The surface that the binder covers on UPF0102 protein A2046_12020, from Bacteroidota, is built from one face of a helix, the adjoining strands and a short loop. It offers exposed aliphatic side chains, with charged and polar groups around them. The binder, an 85-residue miniprotein, lies against it mainly through its third and fourth helices.

Target sequence: MTNNIKIGDEGEILAVAYLLKKGYKILEKKWRFAHKEIDIISKIDNIIVIVEVKTRKKNSIINPAEAVTIKKQKHLIAAAQAYIEQNNLNNNIRFDIISIVYSGNKADIEHIEDAFYPYLL

Starting binder sequence: MSESEKKILALVKKAIKEVEERDGRPLDEDEKEGADYIIKKIESGEKKKLFSEYAMYQLYVLLVDIFGLDIFREMVKAVKQYEKE

A model of the two together, with the target as the first chain:
Amino acid sequence: MTNNIKIGDEGEILAVAYLLKKGYKILEKKWRFAHKEIDIISKIDNIIVIVEVKTRKKNSIINPAEAVTIKKQKHLIAAAQAYIEQNNLNNNIRFDIISIVYSGNKADIEHIEDAFYPYLL
Amino acid sequence: MSESEKKILALVKKAIKEVEERDGRPLDEDEKEGADYIIKKIESGEKKKLFSEYAMYQLYVLLVDIFGLDIFREMVKAVKQYEKE
């Protein structure tokens, strides 16, 4: 067995823990469909929340990882639609970004709700 | 009992003690249930997924909050090793 730690990513562990503390339910981690991957699929109230996890150091001047490219947005939207269809769900979908900001022995979490909207693409 | 099992139990017990000392409170019902679940699962010898359990994520939150990333990383490593065994 190789060193395959698909759900052991530090940033994703911290993002999951943050979401749980905020009352989200975690539905899937590292969910795959047609060569696309969603980091976290979660739920709050009746909203399915697709979460992309990014990591950065606190003092970085430029953080392009906070932006999700149009190509990545389209991939996430397609994967989210597949998830909804496969599970016969009719929930509203929200796309969020969680950035894990490392500083020494501490990690801060930045949560961007509604990071992009599928109907504007 | 394996070294990974001993490590996980030690960190669970350490976190319980520190919540009582730092916050001046006993564990709430969910925290206690989660800690008891983890302890029982390890002591039973049942080798199943532990990493994805809700109880483990509650513990991860406590570890980062109380002890910082270094102790959190120790727990993650121990759990990953436990699941390989």

All structures and outcomes described here are computed, not measured. Each step mutates the template, meaning the best design so far, and is compared with it by a score of predicted binding.

The first step is L69I, in the binder's fourth helix. The leucine packs against target Y102, N105, K106 and A107, while its backbone hydrogen-bonds to N105. The variant is inferior by the score, and no reliable pose emerges. Isoleucine has the same volume but branches nearer the backbone, which may spoil the fit against this loop.

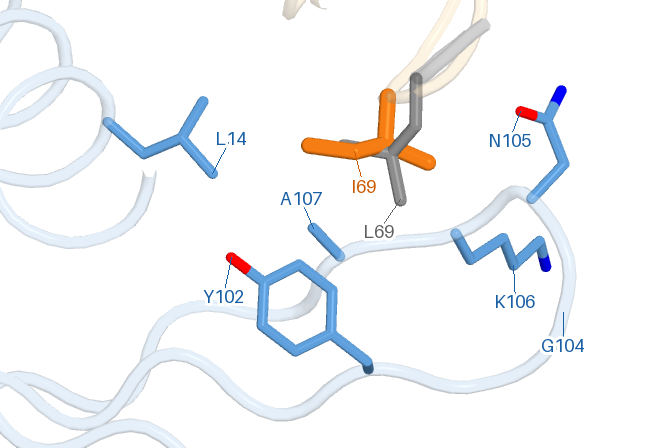
L69I near target Y102 and G104 to A107, with the old side chain in gray, the new one in orange and target residues in blue. Throughout, dashed lines are the polar contacts of just the one model drawn; only those that persist from model to model count as bonds in the text.

Y54D replaces a tyrosine of the third helix that rests on target L20. The score is essentially unchanged, and the starting design remains the template. The aspartate only grazes L20, suggesting that the ring adds little here.

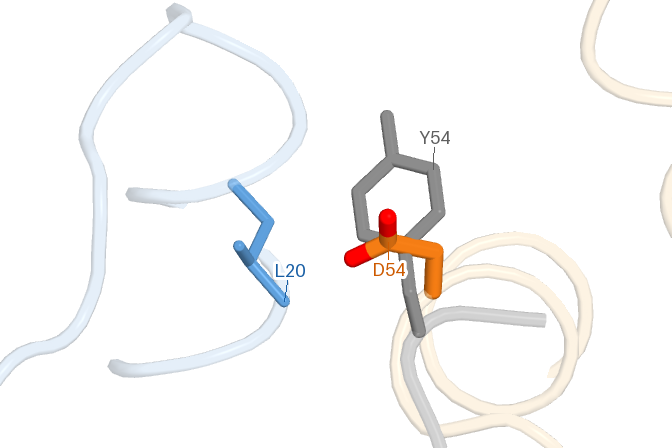
Y54D beside target L20.

L69F puts an aromatic ring in place of the leucine that lies against target Y102 and N105 to A107. By the score it is greatly inferior. The binder's placement becomes uncertain, perhaps because a broad, rigid ring cannot fit while the backbone keeps its hydrogen bonds.

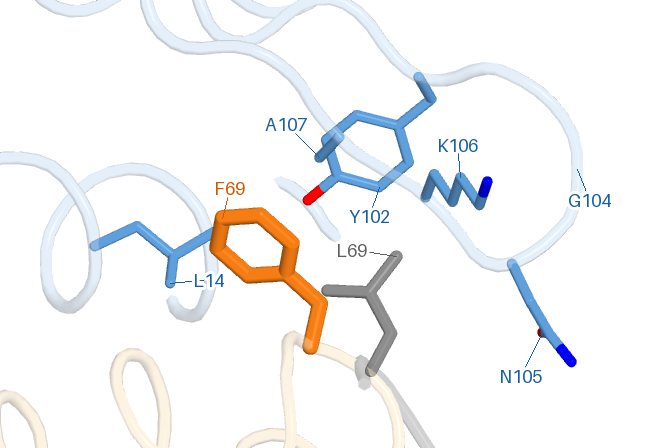
L69F with target L14, Y102 and G104 to A107.

The next step combines D28T and L50I, both in loops, with Y54D and Q58Y in the third helix. Of the old residues, only Y54 has a steady target contact, with L20. The combination is superior by the score and becomes the template, so all four mutations carry forward. D54 and Y58 both pack on L20, T28 and I50 make no lasting contact, and binder Y57 loses a hydrogen bond to target K29. Covering an exposed leucine with the new ring at 58 is a plausible source of the gain, although that mutation is not tested alone.

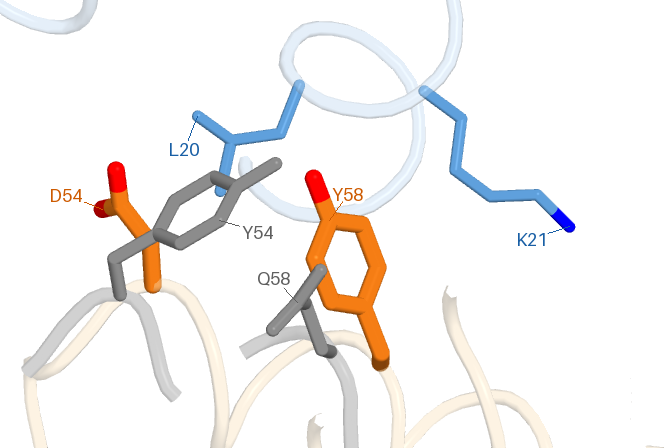
Y54D and Q58Y near target L20 and K21.

F72R changes a phenylalanine of the fourth helix that lies across target E10, I13 and L14. The result is far inferior by the score, with no dependable pose. Arginine could in principle pair with E10, but it probably makes a poor cover for the two hydrocarbon side chains, where burying a charge is costly.

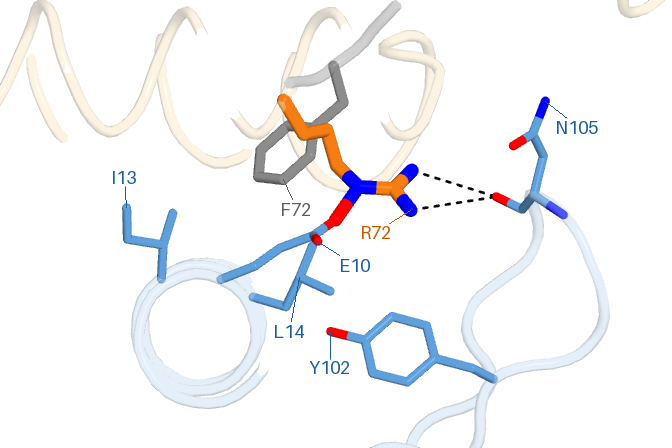
F72R with target E10, I13, L14, Y102 and N105.

L69H exchanges the leucine beside target Y102 and the N105 loop for histidine. The score marks it as much inferior, and the complex is not reliably modelled. A flat, polar ring seems to match neither the shape nor the nonpolar character of the leucine.

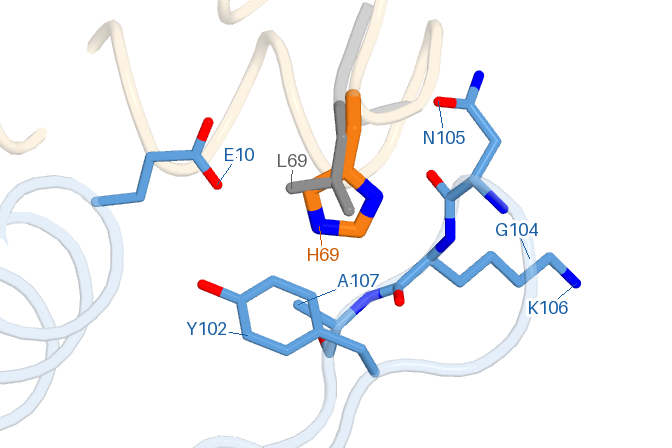
L69H, overlaid on the template's pose, near target Y102 and G104 to A107.

Y57A, L69F, D70E and Q81M come together. In the template, Y57 spans target I13, V16, A17, L20 and K29. L69 and D70 both pack and hydrogen-bond at N105, and Q81 has no regular contact. This variant is inferior by a wide margin and has no settled pose. L69F, already costly in the starting design, could be enough to explain this, so the effect of removing the ring at 57 cannot be separated out.

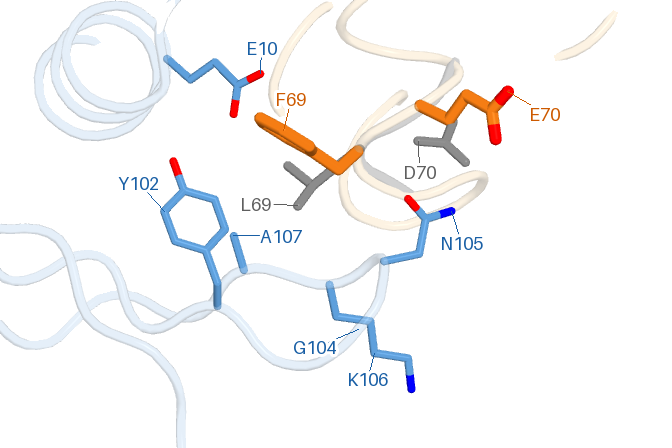
L69F and D70E, overlaid on the template's pose, near target Y102 and G104 to A107.

Y57W enlarges the third-helix ring that reaches from target I13 to L20 and K29. It proves greatly inferior by the score. The binder shifts position, and the tryptophan only brushes A17 and L20. The indole is apparently unable to lie where the tyrosine does, so a larger side chain ends up making less contact.

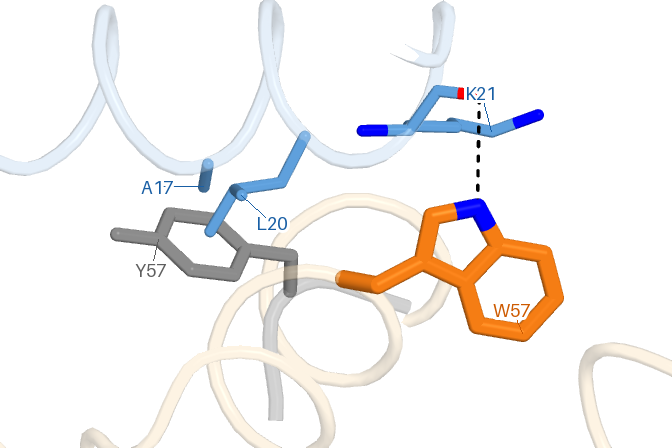
Y57W near target A17, L20 and K21, with the template superposed on the variant.

Another step joins Y57F, Y60V, G68E and L69Q. Both tyrosines pack on target I13, with Y57 extending along the helix. G68, in a loop, just reaches N105, against which L69 packs. By the score the variant is far inferior, and its placement is unresolved. A polar glutamine at the sensitive position 69 is a likely contributor, but the other mutations may share the cost.

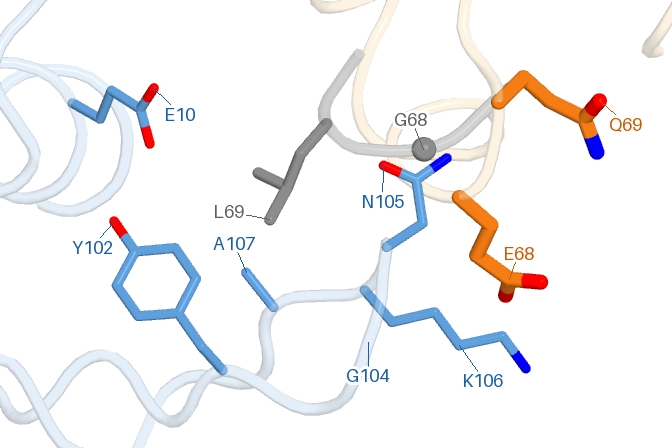
L69Q and G68E, overlaid on the template's pose, near target Y102 and G104 to A107.

Y57L, Y60T, R73M and K84R alter both interface helices. The tyrosines cover target I13 and its surroundings, R73 forms a salt bridge with target E10, and K84 makes no steady contact. The set is much inferior by the score and yields no trustworthy pose. It removes two rings and a charge pair at once, and either loss could matter.

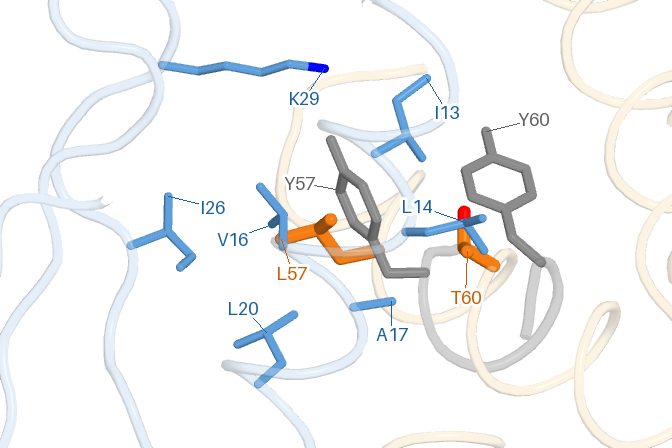
Y57L and Y60T facing target I13, V16, A17, L20 and K29.

V76M lengthens a fourth-helix valine that packs on target I5 and I13. The mutation is inferior by the score. Methionine keeps I13 but trades I5 for E10. A compact side chain between two isoleucines is probably a better match than a flexible one lying beside a carboxylate.

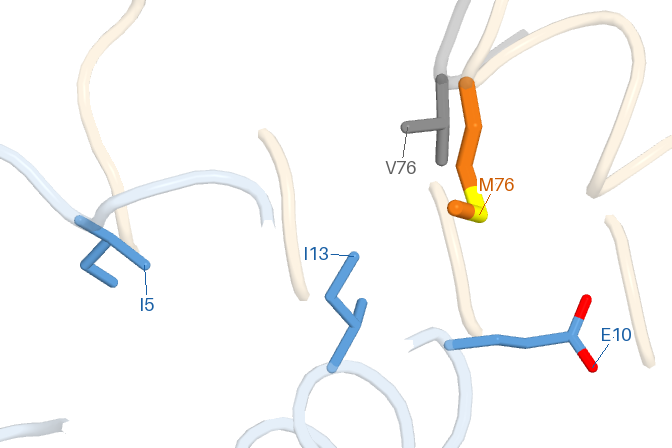
V76M with target I5, E10 and I13.

D54M replaces the aspartate that now packs on target L20. The score finds the variant inferior to the template. Methionine keeps L20 and also reaches target I26, so the contacts do not explain the decline. Added hydrophobic contact is no guarantee of a predicted gain.

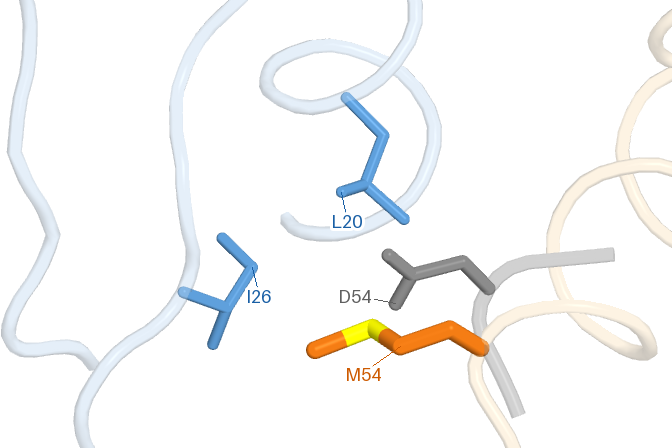
D54M beside target L20 and I26.

L69A trims the leucine that sits against target Y102 and N105 to A107. It is far inferior by the score, leaving the binder without a clear placement. Alanine retains the backbone groups that can bond to N105, which suggests that those bonds need the support of side-chain packing.

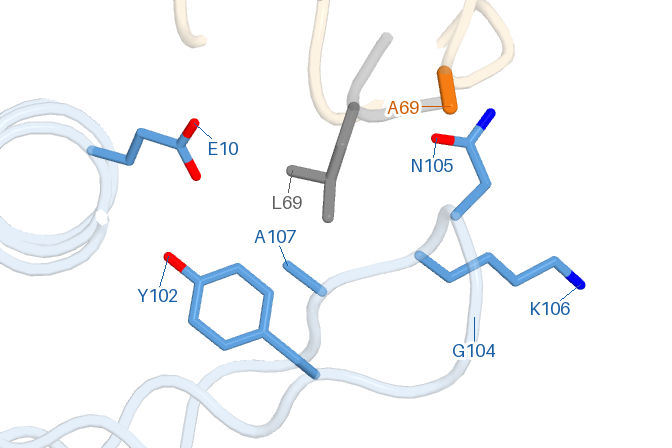
L69A, overlaid on the template's pose, near target Y102 and G104 to A107.

R73L changes the fourth-helix arginine that both packs against target E10 and pairs with its charge. This variant is greatly inferior by the score, and no firm pose is found. Leucine can offer packing but no salt bridge, so the charge pair probably helps to locate the binder.

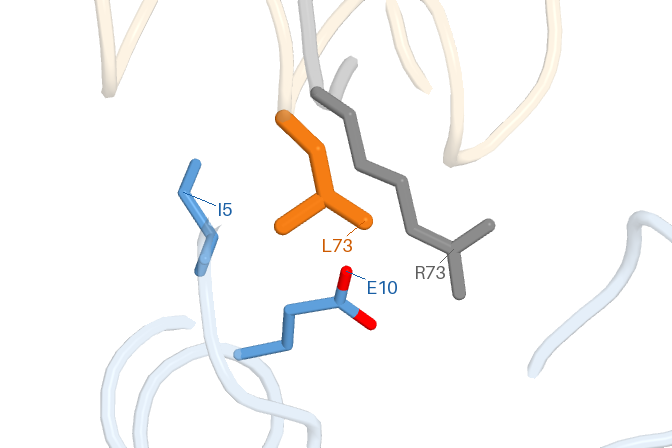
R73L, overlaid on the template's pose, near target I5 and E10.

Y57I, G68S, R73D and K77E form the next step. Y57 covers the target helix and R73 pairs with E10, while G68 lightly touches target N105 and K77 grazes target N3 and N4. The score places the variant far below the template, and its pose is indeterminate. Aspartate at 73 would turn attraction to E10 into repulsion, though its share of the loss is not isolated.

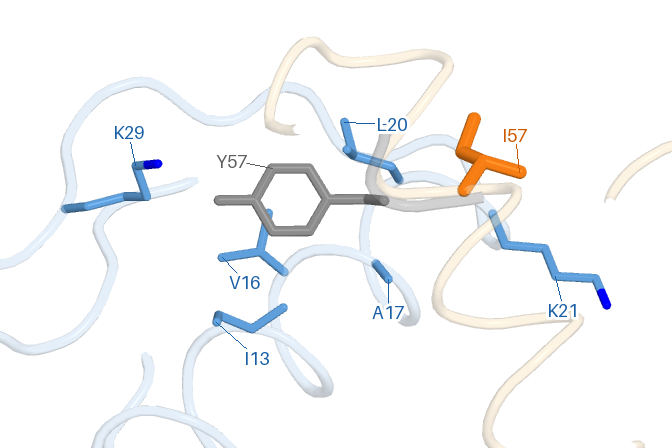
Y57I with target I13, V16, A17, L20, K21 and K29.

F51H, Y57W, V64L and Q81R are then applied together. F51, in a loop, packs on target I13 as Y57 does. V64 is at the edge of contact with target L14, and Q81 has no steady partner. The outcome is much inferior by the score, with no convincing pose. Y57W is highly unfavorable alone, so little can be concluded about its companions.

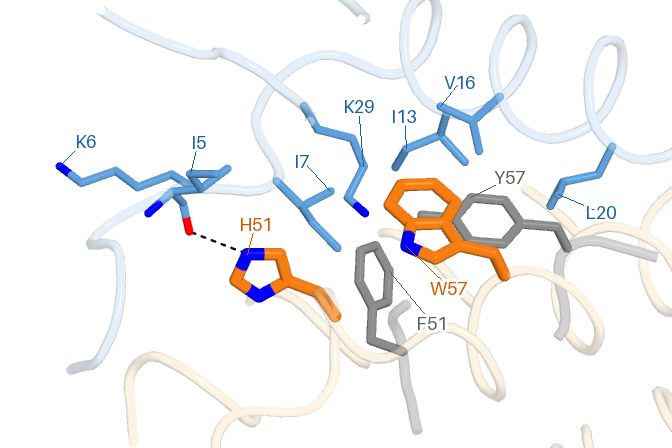
Y57W and F51H near target I13, V16, L20 and K29.

L69R introduces a long, charged side chain where leucine meets target Y102 and the N105 loop. By the score it is inferior by a large margin. The model cannot place the binder with confidence, consistent with a site that needs a nonpolar group of a particular shape.

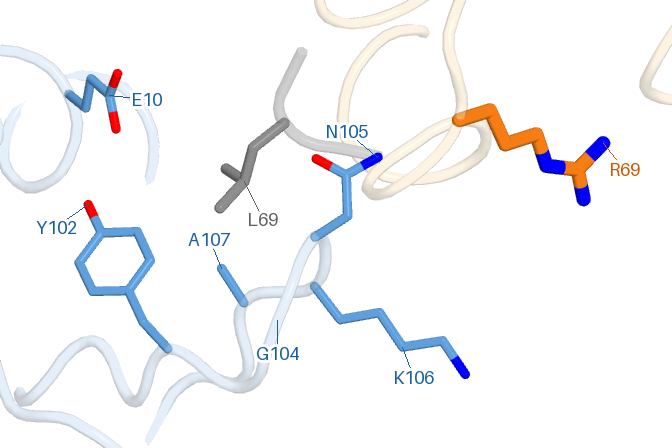
L69R, overlaid on the template's pose, near target Y102 and G104 to A107.

V61G removes the side chain of a third-helix valine that packs on target A17. The variant is far superior by the score and becomes the template. Glycine scarcely touches A17, but binder V64, about a turn along, now packs on target L14. Although glycine usually destabilizes a helix, the valine may have acted as a spacer, and its removal may let the two helices settle closer.

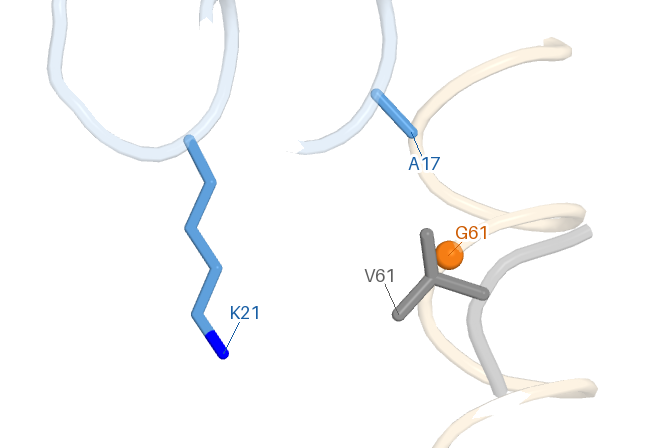
V61G opposite target A17 and K21.

This design is the best overall. It carries D28T, L50I, Y54D, Q58Y and V61G, is far superior to the start by the score, and has a confidently predicted interface.

Final binder sequence: MSESEKKILALVKKAIKEVEERDGRPLTEDEKEGADYIIKKIESGEKKKIFSEDAMYYLYGLLVDIFGLDIFREMVKAVKQYEKE

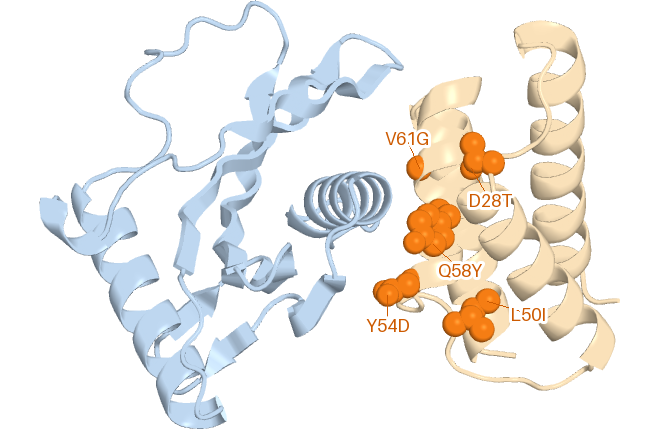
The final complex, with the target in pale blue, the binder in pale orange and side chains that differ from the start as orange spheres.

The predictions favor a binder that covers the nonpolar face of the target helix with closely fitted side chains. Tyrosine at binder position 57 spans target I13, V16, L20 and K29, and phenylalanine at 72 lies over E10, I13 and L14. Around them, binder F51 and Y60 meet I13, Y58 and D54 meet L20, and compact valines at 64 and 76 meet L14 and I5. Opposite target A17, glycine at 61 is preferred to valine.

Two further anchors are favored. Leucine at 69 fits against target Y102 and N105 to A107, where backbone hydrogen bonds link binder F67, L69 and D70 to N105. Arginine at 73 supplies the positive partner for target E10. The predictions argue against every tested replacement of L69, whether smaller, larger, polar or differently branched. They also disfavor arginine at 72, loss of the charge at 73, tryptophan at 57, and methionine at 54 or 76.